# Substitutions in a minibinder against an HTH hxlR-type domain-containing protein

The target is an HTH hxlR-type domain-containing protein from Actinomycetes, or possibly one domain of it.

Target sequence: MATYDAGMSEATLGNVPFRVDNCSIERTLGIVGEKWTFLVLREAFSGVRRFADMQAATGAPRQVLSARLTRLVEEGLLRKVPYREPGQRQRDEYRLTEMGRDLYPIMVALMHWGDRYLSEPDGPPVLLTHRGCGALIEQRFRCADGHEVAGPLEVTPLPGPGASLTPEARAGSGGS

Starting binder sequence: SEVERVARVVRAMRRAVDEGDEVAPWMLLEYLHRVRRMARETRDPEARRRLEELAREIAEIYEQLMRQLDAR

The predicted pose of the binder on its target:
């Protein structure tokens, strides 16, 4: 932060291209960018918590499912909770954490995109409504001051405090 | 079998709803849709009948969940 004082930010607002080498989208895809990962999460949102039940629900091969569940626990999206059936050894169920549940809006966005572009001839099979008022769930892109943002042409990227700038970006304005 | 796998998942869903777990109603309906498709595509009449029964059970679990949510 100290290396990006107000003068640097003002000089680069909207006019100087930059690159970063620590992309947040790439980090996120490193966790959830595999098809089986979203299918496991889909089943977890439906209350499926045990390995054998996950395998039955997803159809995933055993080794694939094991690796995905291990990764989701390591990354904090699922947590292990012990359970024991009478006369059986203790096993673990996999439950969503708050971090994992925060992927629900992303799941809805995937559904809406699929409904819009990949829908069957009769339209979407499910509509999501707000339980409080019955209105359709909408996902809107807006700034911190409440303005609706229609698309990428209305967005100006700036380097954030965690930016790791590439050499090209550092060279672009005389080494500031 | 397919019927046995679906039955296992339905039991898991019922357990989660019975225990008051945070279950997304949309995801139950998504699975119901998948099971109904399986029933339409199955050529064995007995397997189809069993899958249709399991679909009705998922619908009952969904109604139970919605009643729980309405009571809050």
């Amino acid at each position: 932060m100290a290396t990006y004082d107000a003068g640097m930010s003002e000089a680069t607002l909207g006019n100087v291209p930059f690159r970063v080498d620590n992309c947040s989208i790439e980090r996120t895809l490193g966790i959830v960018g595999e098809k089986w990962t979203f299918l496991v999460l889909r089943e977890a949102f439906s209350g499926v918590r045990r390995f054998a039940d996950m395998q039955a629900a997803t159809g995933a091969p055993r080794q694939v499912l094991s690796a995905r569940l291990t990764r989701l626990v390591e990354e904090g999206l699922l947590r292990k909770v012990p359970y024991r059936e009478p006369g059986q050894r203790q096993r673990d169920e996999y439950r969503l954490t708050e971090m994992g549940r925060d992927l629900y809006p992303i799941m809805v966005a995937l559904m809406h995109w699929g409904d819009r572009y990949l829908s069957e001839p009769d339209g979407p099979p499910v509509l999501l409504t707000h339980r409080g008022c019955g209105a359709l769930i909408e996902q809107r892109f807006r700034c911190a001051d409440g303005h609706e943002v229609a698309g990428p042409l209305e967005v100006t990227p700036l380097p954030g405090p965690g930016a790791s700038l590439t050499p090209e970006a550092r060279a672009g304005s005389g080494g500031s | 079998s397919e019927v046995e796998r679906v039955a296992r998942v339905v039991r898991a869903m019922r357990r989660a709803v019975d225990e008051g777990d945070e279950v997304a109603p949309w995801m139950l309906l998504e699975y119901l849709h998948r099971v109904r498709r399986m029933a339409r595509e199955t050529r064995d009449p007995e397997a189809r009948r069993r899958l249709e029964e399991l679909a009705r059970e998922i619908a009952e679990i969904y109604e139970q969940l919605m009643r729980q949510l309405d009571a809050r």

Every structure and outcome here comes from computation, and none from measurement.

## L69V

For the L69V mutant, predicted affinity is similar to that of the starting design. L69, in the binder's third helix, rests against target R131, and the shorter valine only grazes that arginine. Elsewhere, binder W26 loses touch with target V126, while binder E22 settles against target R101. The full reach of leucine seems dispensable here, and the starting sequence remains the working design.

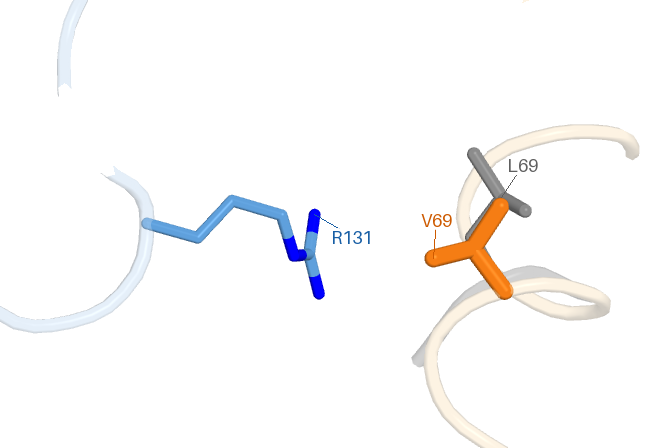
L69V beside target R131, with the old side chain in gray, the new one in orange and the target in blue. Here and below, any dashes link polar atoms that lie close in one sampled model; the discussion ignores those that don't recur across predictions.

## E22Q and M27S

Set against the working design, the predicted affinity of the E22Q/M27S mutant comes out even. In the loop after the binder's first helix, Q22 replaces the salt bridge to target R101 with a hydrogen bond. In the second helix, S27 keeps methionine's contacts with target F45 and S46 but no longer reaches R42. Methionine may be adding little, although the two substitutions could be offsetting each other. Neither is kept.

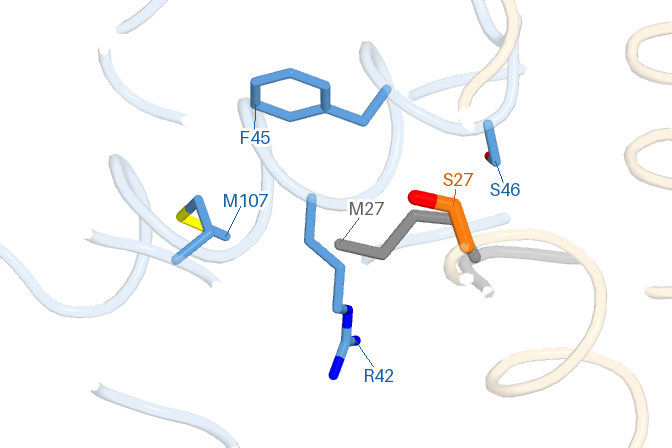
M27S with target R42, F45, S46 and M107.

## D21P and L69F

Carrying D21P and L69F, the binder is predicted to be about as strong as the working design. Proline removes the binder loop's salt bridge from position 21 to target R49, and the neighbouring bridge from binder E22 to target R101 goes too. F69 lies against target R131 much as leucine does. Either these salt bridges are worth little, as is common near solvent, or the phenylalanine makes up for them. The working design is unchanged.

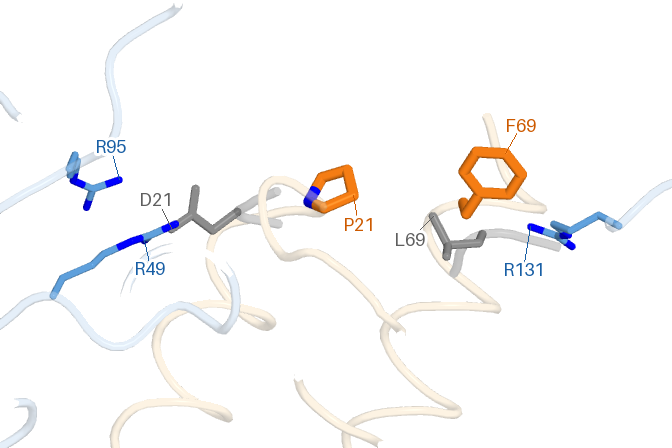
L69F and D21P with target R49, R95 and R131.

## R8Q and E19R

With R8Q and E19R, the modelled binding is tighter than in the working design. Both sit in the binder's first helix. R8 forms a salt bridge with target D53, whereas Q8 hydrogen-bonds to D53 and to the backbone of target A52, still touching A56. The charge reversal at 19 trades a salt bridge with target R49 for one with target E93, and binder E22 gains a backbone hydrogen bond to R49.

R19 also lies close to target R49, R50 and R95, which ought to repel it, so charge matching alone is a poor guide. The new hydrogen bonds may outweigh that cost, but this mutant cannot separate the substitutions. Both enter the working design.

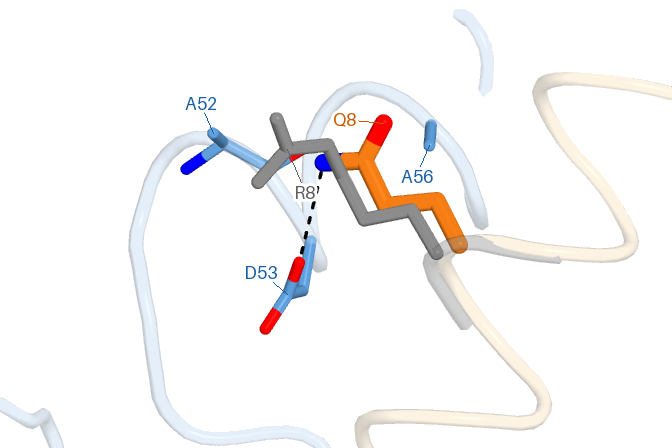
R8Q with target A52, D53 and A56.

## M27F

The M27F mutant is predicted to bind the target better. Phenylalanine keeps methionine's contacts with target R42, F45 and S46 and extends to Y104 and M107, which binder W26 also touches. W26 loses its contact with target V126, but the net effect is favorable. I infer that the rigid ring fills hydrophobic space that neither methionine nor serine reaches, which would also explain why those two look alike. F27 is carried forward.

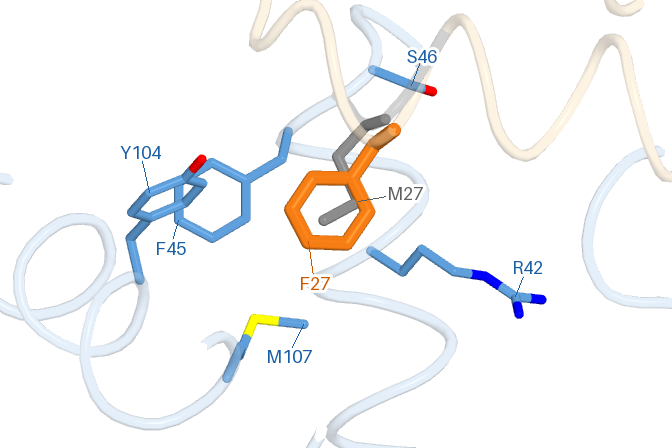
M27F among target R42, F45, S46, Y104 and M107.

## R15Q, V23L, W26I and F27N

For the mutant with R15Q, V23L, W26I and F27N, the prediction is a large loss in affinity. The binder can no longer be placed reliably, so only the old contacts can be read. Binder R15 normally pairs with target D53, V23 touches target S46, and W26 and F27 cover the hydrophobic patch around target Y104 and M107. Losing both rings is a plausible cause, though the other substitutions may contribute. All are discarded.

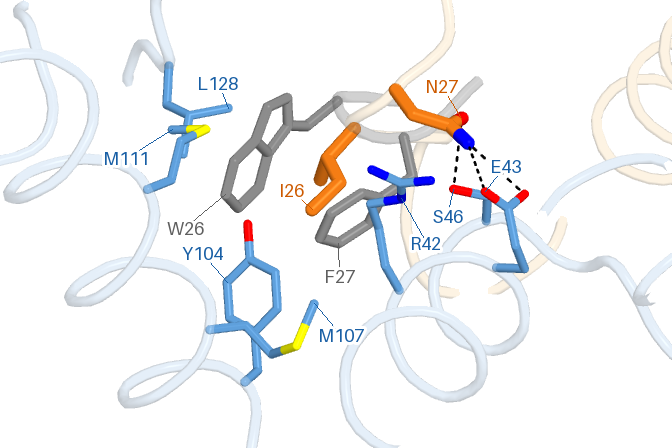
W26I and F27N with target residues including R42, S46, Y104, M107, M111 and L128.

## L69Q

For L69Q, predicted affinity is lower than that of the working design. At this stage binder L69 both leans on target R131 and makes a backbone hydrogen bond to it, while glutamine keeps only a glancing contact. Valine also makes little contact, yet is tolerated in the starting background. The difference may lie in the hydrogen bond, absent at the start, or in a preference for nonpolar side chains here. Leucine stays.

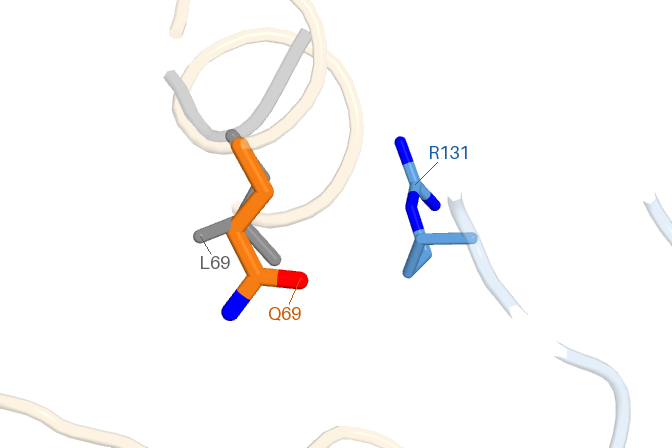
L69Q beside target R131.

## E57Q

The computed affinity of the E57Q mutant comes out level with the working design. Position 57 is in the binder's third helix, and neither side chain makes a consistent contact with the target. Its charge seems to matter little, and the substitution is not kept.

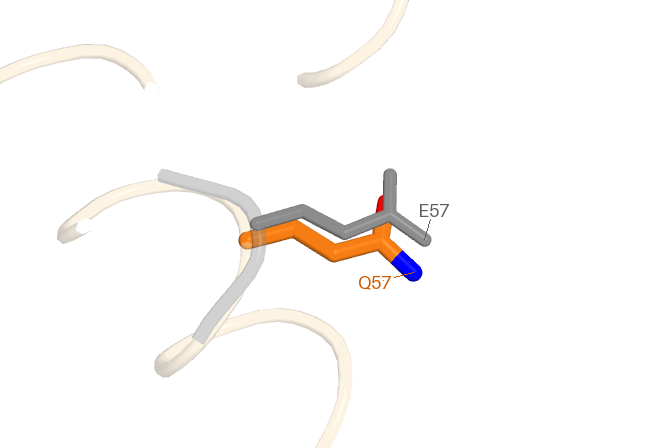
E57Q, with no target residue near enough to draw.

## R15D, D21E, V23R and F27Q

Carrying R15D, D21E, V23R and F27Q, the binder is expected to be far weaker than the working design. No dependable bound arrangement emerges, so any explanation rests on the old one. D15 would put an acid beside target D53, the former partner of R15. R23 would bring a long, charged side chain to target S46, and Q27 removes the aromatic ring. E21 keeps the charge that pairs with target R49 and R95, and looks the mildest change. None can be blamed alone, and none is retained.

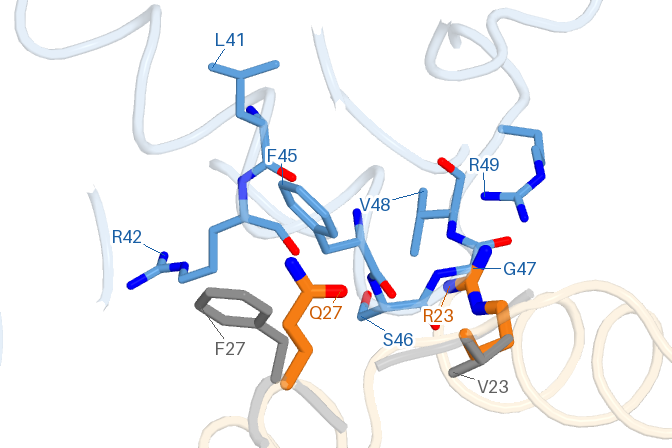
F27Q and V23R laid onto the earlier design's pose, with target residues including R42, F45, S46 and R49.

## M13Q, Y31F, I58V and R72Q

With M13Q, Y31F, I58V and R72Q, binding is predicted to be tighter than in the working design. In the binder's first helix, M13 only brushes target S46 and V48, while Q13 hydrogen-bonds to S46. F31, in the second helix, gains a faint contact with target E43. Binder positions 58, in the third helix, and 72, at the C terminus, have no lasting target contact before or after.

Giving the serine a polar partner is the most visible explanation, but effects of the other substitutions on the binder's own fold cannot be excluded. All four join the working design.

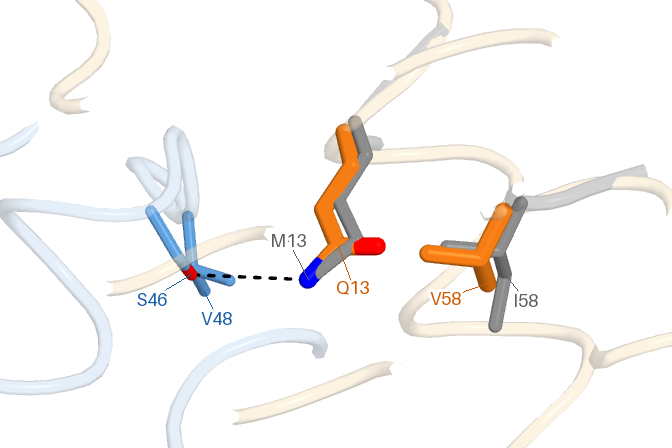
M13Q and I58V, with target S46 and V48.

## Q8S, V23L, L29Y and D70P

The mutant with Q8S, V23L, L29Y and D70P shows a large computed loss in affinity. S8 still hydrogen-bonds to target D53 but lets go of A52 and A56. P70 exchanges the salt bridge to target R131 for a backbone hydrogen bond, and proline may distort the end of the third helix. Binder Q13 loses its bond to target S46, and binder E22 its links to target R49 and R101.

There are new contacts too, including L23 with target G47 and a fuller one from Y29 to target V126. Apparently the added surface does not repay the lost polar interactions. The set is dropped.

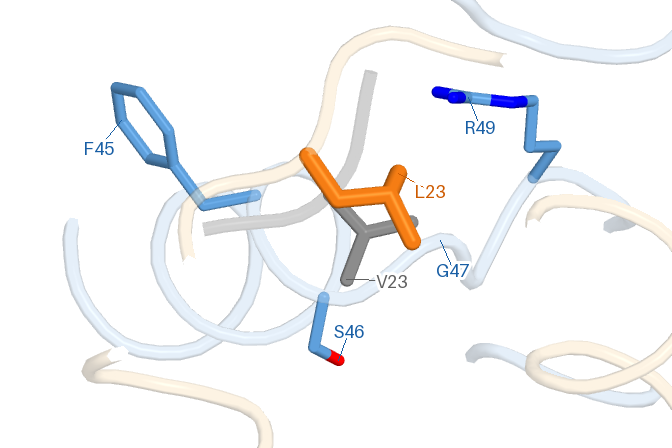
V23L with target F45, S46, G47 and R49.

## Q8V, A16T, W26I and L29H

For Q8V, A16T, W26I and L29H together, predicted affinity is lower than that of the working design. V8 touches target D53 and A56 but cannot make glutamine's hydrogen bonds. I26 keeps target Y104 and L128 while giving up M107, V108 and M111, and binder L69 comes away from target R131. H29, like leucine, only skims target V126.

T16 adds a hydrogen bond to the backbone of target G47, and binder R37 pairs with target E120, but these gains seem insufficient. The complex still forms in the model, which suggests that W26I alone does not explain the earlier mutant that could not be placed. Nothing is carried forward.

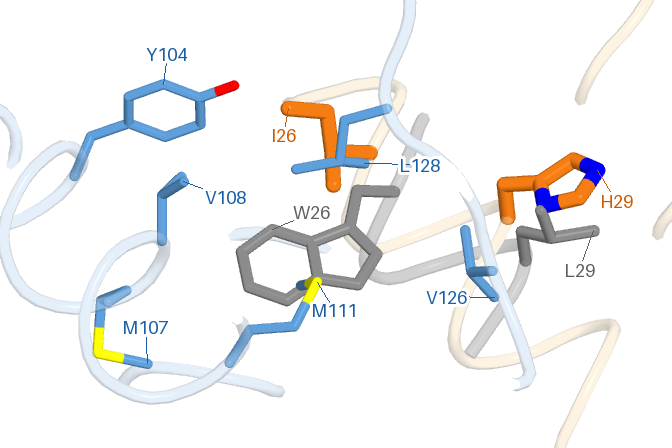
W26I and L29H with target Y104, M107, V108, M111, V126 and L128.

## V9R, Q13N, A16H and R34K

Against the working design, the predicted affinity of the V9R/Q13N/A16H/R34K mutant comes out far behind. Its position on the target is too uncertain to show new contacts. Binder V9 normally sits against target A56 and A57, and A16 against target G47, so arginine and histidine may be too bulky. N13 may fall short of target S46, and K34 may alter the salt bridge with target E43. These possibilities remain unseparated, and the working design stands.

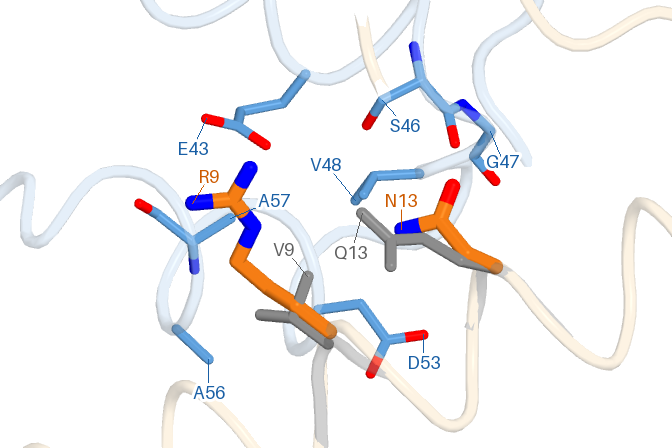
V9R and Q13N laid onto the earlier design's pose, with target residues including S46, V48, D53, A56 and A57.

## E30L and A59E

Carrying E30L and A59E, the binder is predicted to be weaker than the working design. In its second helix, E30 has a marginal contact with target R42, and L30 an equally marginal one with target V126. Position 59, in the third helix, does not engage the target in either form. The contacts do not explain this loss. Neither substitution is kept.

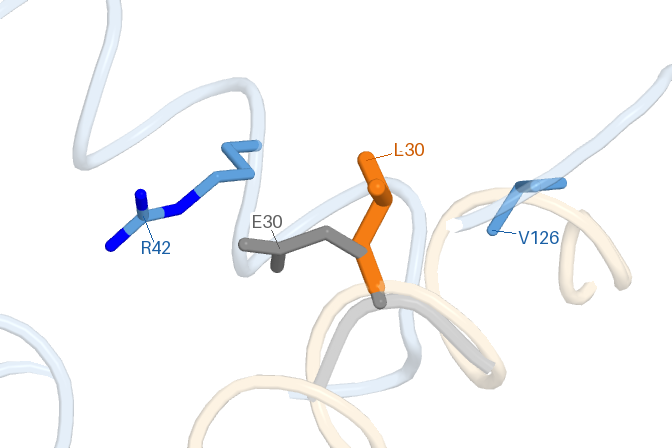
E30L with target R42 and V126.

## R19Q

With R19Q, modelled binding is about the same as in the working design. Glutamine gives up the salt bridge to target E93 and only grazes R95, and binder D21 loses its bridge to target R49. It also removes a positive charge from beside target R49, R50 and R95, so the effects may cancel. This hints that the earlier gain owes more to Q8, or to removing E19, than to arginine itself. R19 stays.

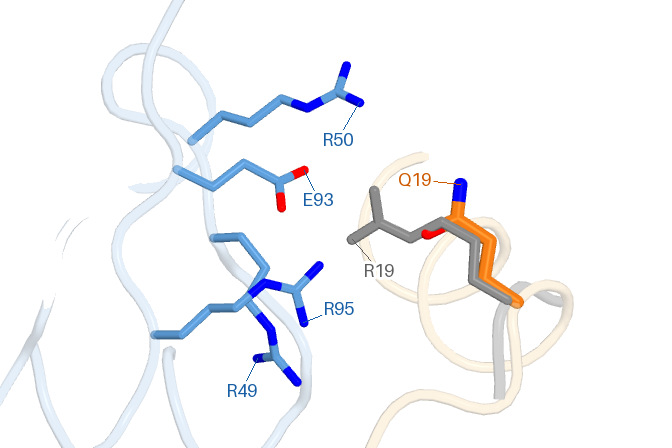
R19Q with target R49, R50, E93 and R95.

## W26G

The W26G mutant is predicted to bind the target far worse. Binder W26 spans target Y104, M107, V108, M111 and L128, and with glycine there the model finds no convincing complex. This single substitution isolates the importance of position 26. The likely cause is lost hydrophobic burial, perhaps compounded by glycine loosening the second helix. Tryptophan is retained.

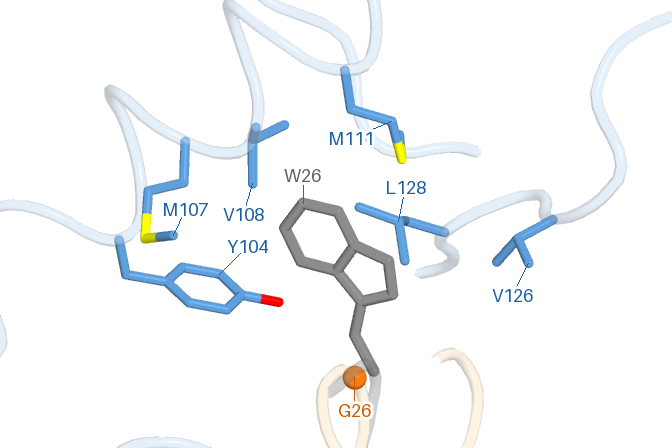
W26G laid onto the earlier design's pose, with target Y104, M107, V108, M111, V126 and L128.

## The final design and what the target wants

The best design carries R8Q, M13Q, E19R, M27F, Y31F, I58V and R72Q, and is predicted to bind far better than the start.

Final binder sequence: SEVERVAQVVRAQRRAVDRGDEVAPWFLLEFLHRVRRMARETRDPEARRRLEELAREVAEIYEQLMRQLDAQ

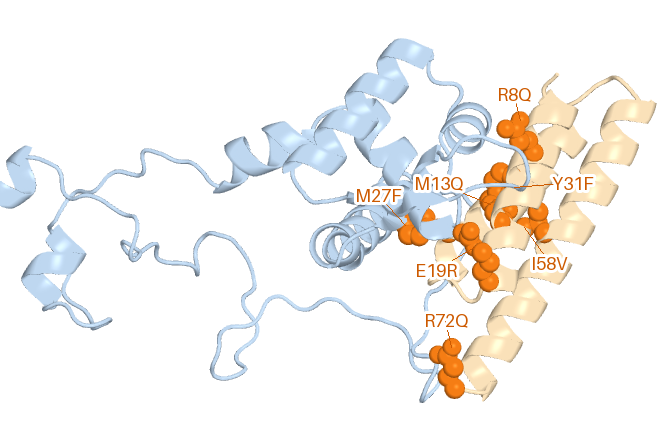
The whole final complex, with the target in pale blue, the binder in pale orange and side chains that differ from the start as orange spheres.

The predictions most clearly favor large aromatic side chains at binder positions 26 and 27, each supported by a single substitution. Tryptophan covers the target's hydrophobic patch around Y104, M107 and M111, and phenylalanine connects that patch to target F45.

In the binder's first helix, they favor glutamines at 8 and 13, hydrogen-bonding to target A52, D53 and S46, and compact residues at 9 and 16, although this evidence comes from combined substitutions. Salt bridges from binder R15, D21, E22, R34 and D70 surround these contacts, but none is tested alone. Position 69, beside target R131, appears to prefer a nonpolar side chain, while 19 and 57 accept glutamine.

The predictions argue most strongly against stripping away the aromatic pair. More tentatively, they disfavor crowding the first helix against the target, placing an acid opposite target D53, and trading hydrogen bonds and salt bridges for extra surface contact.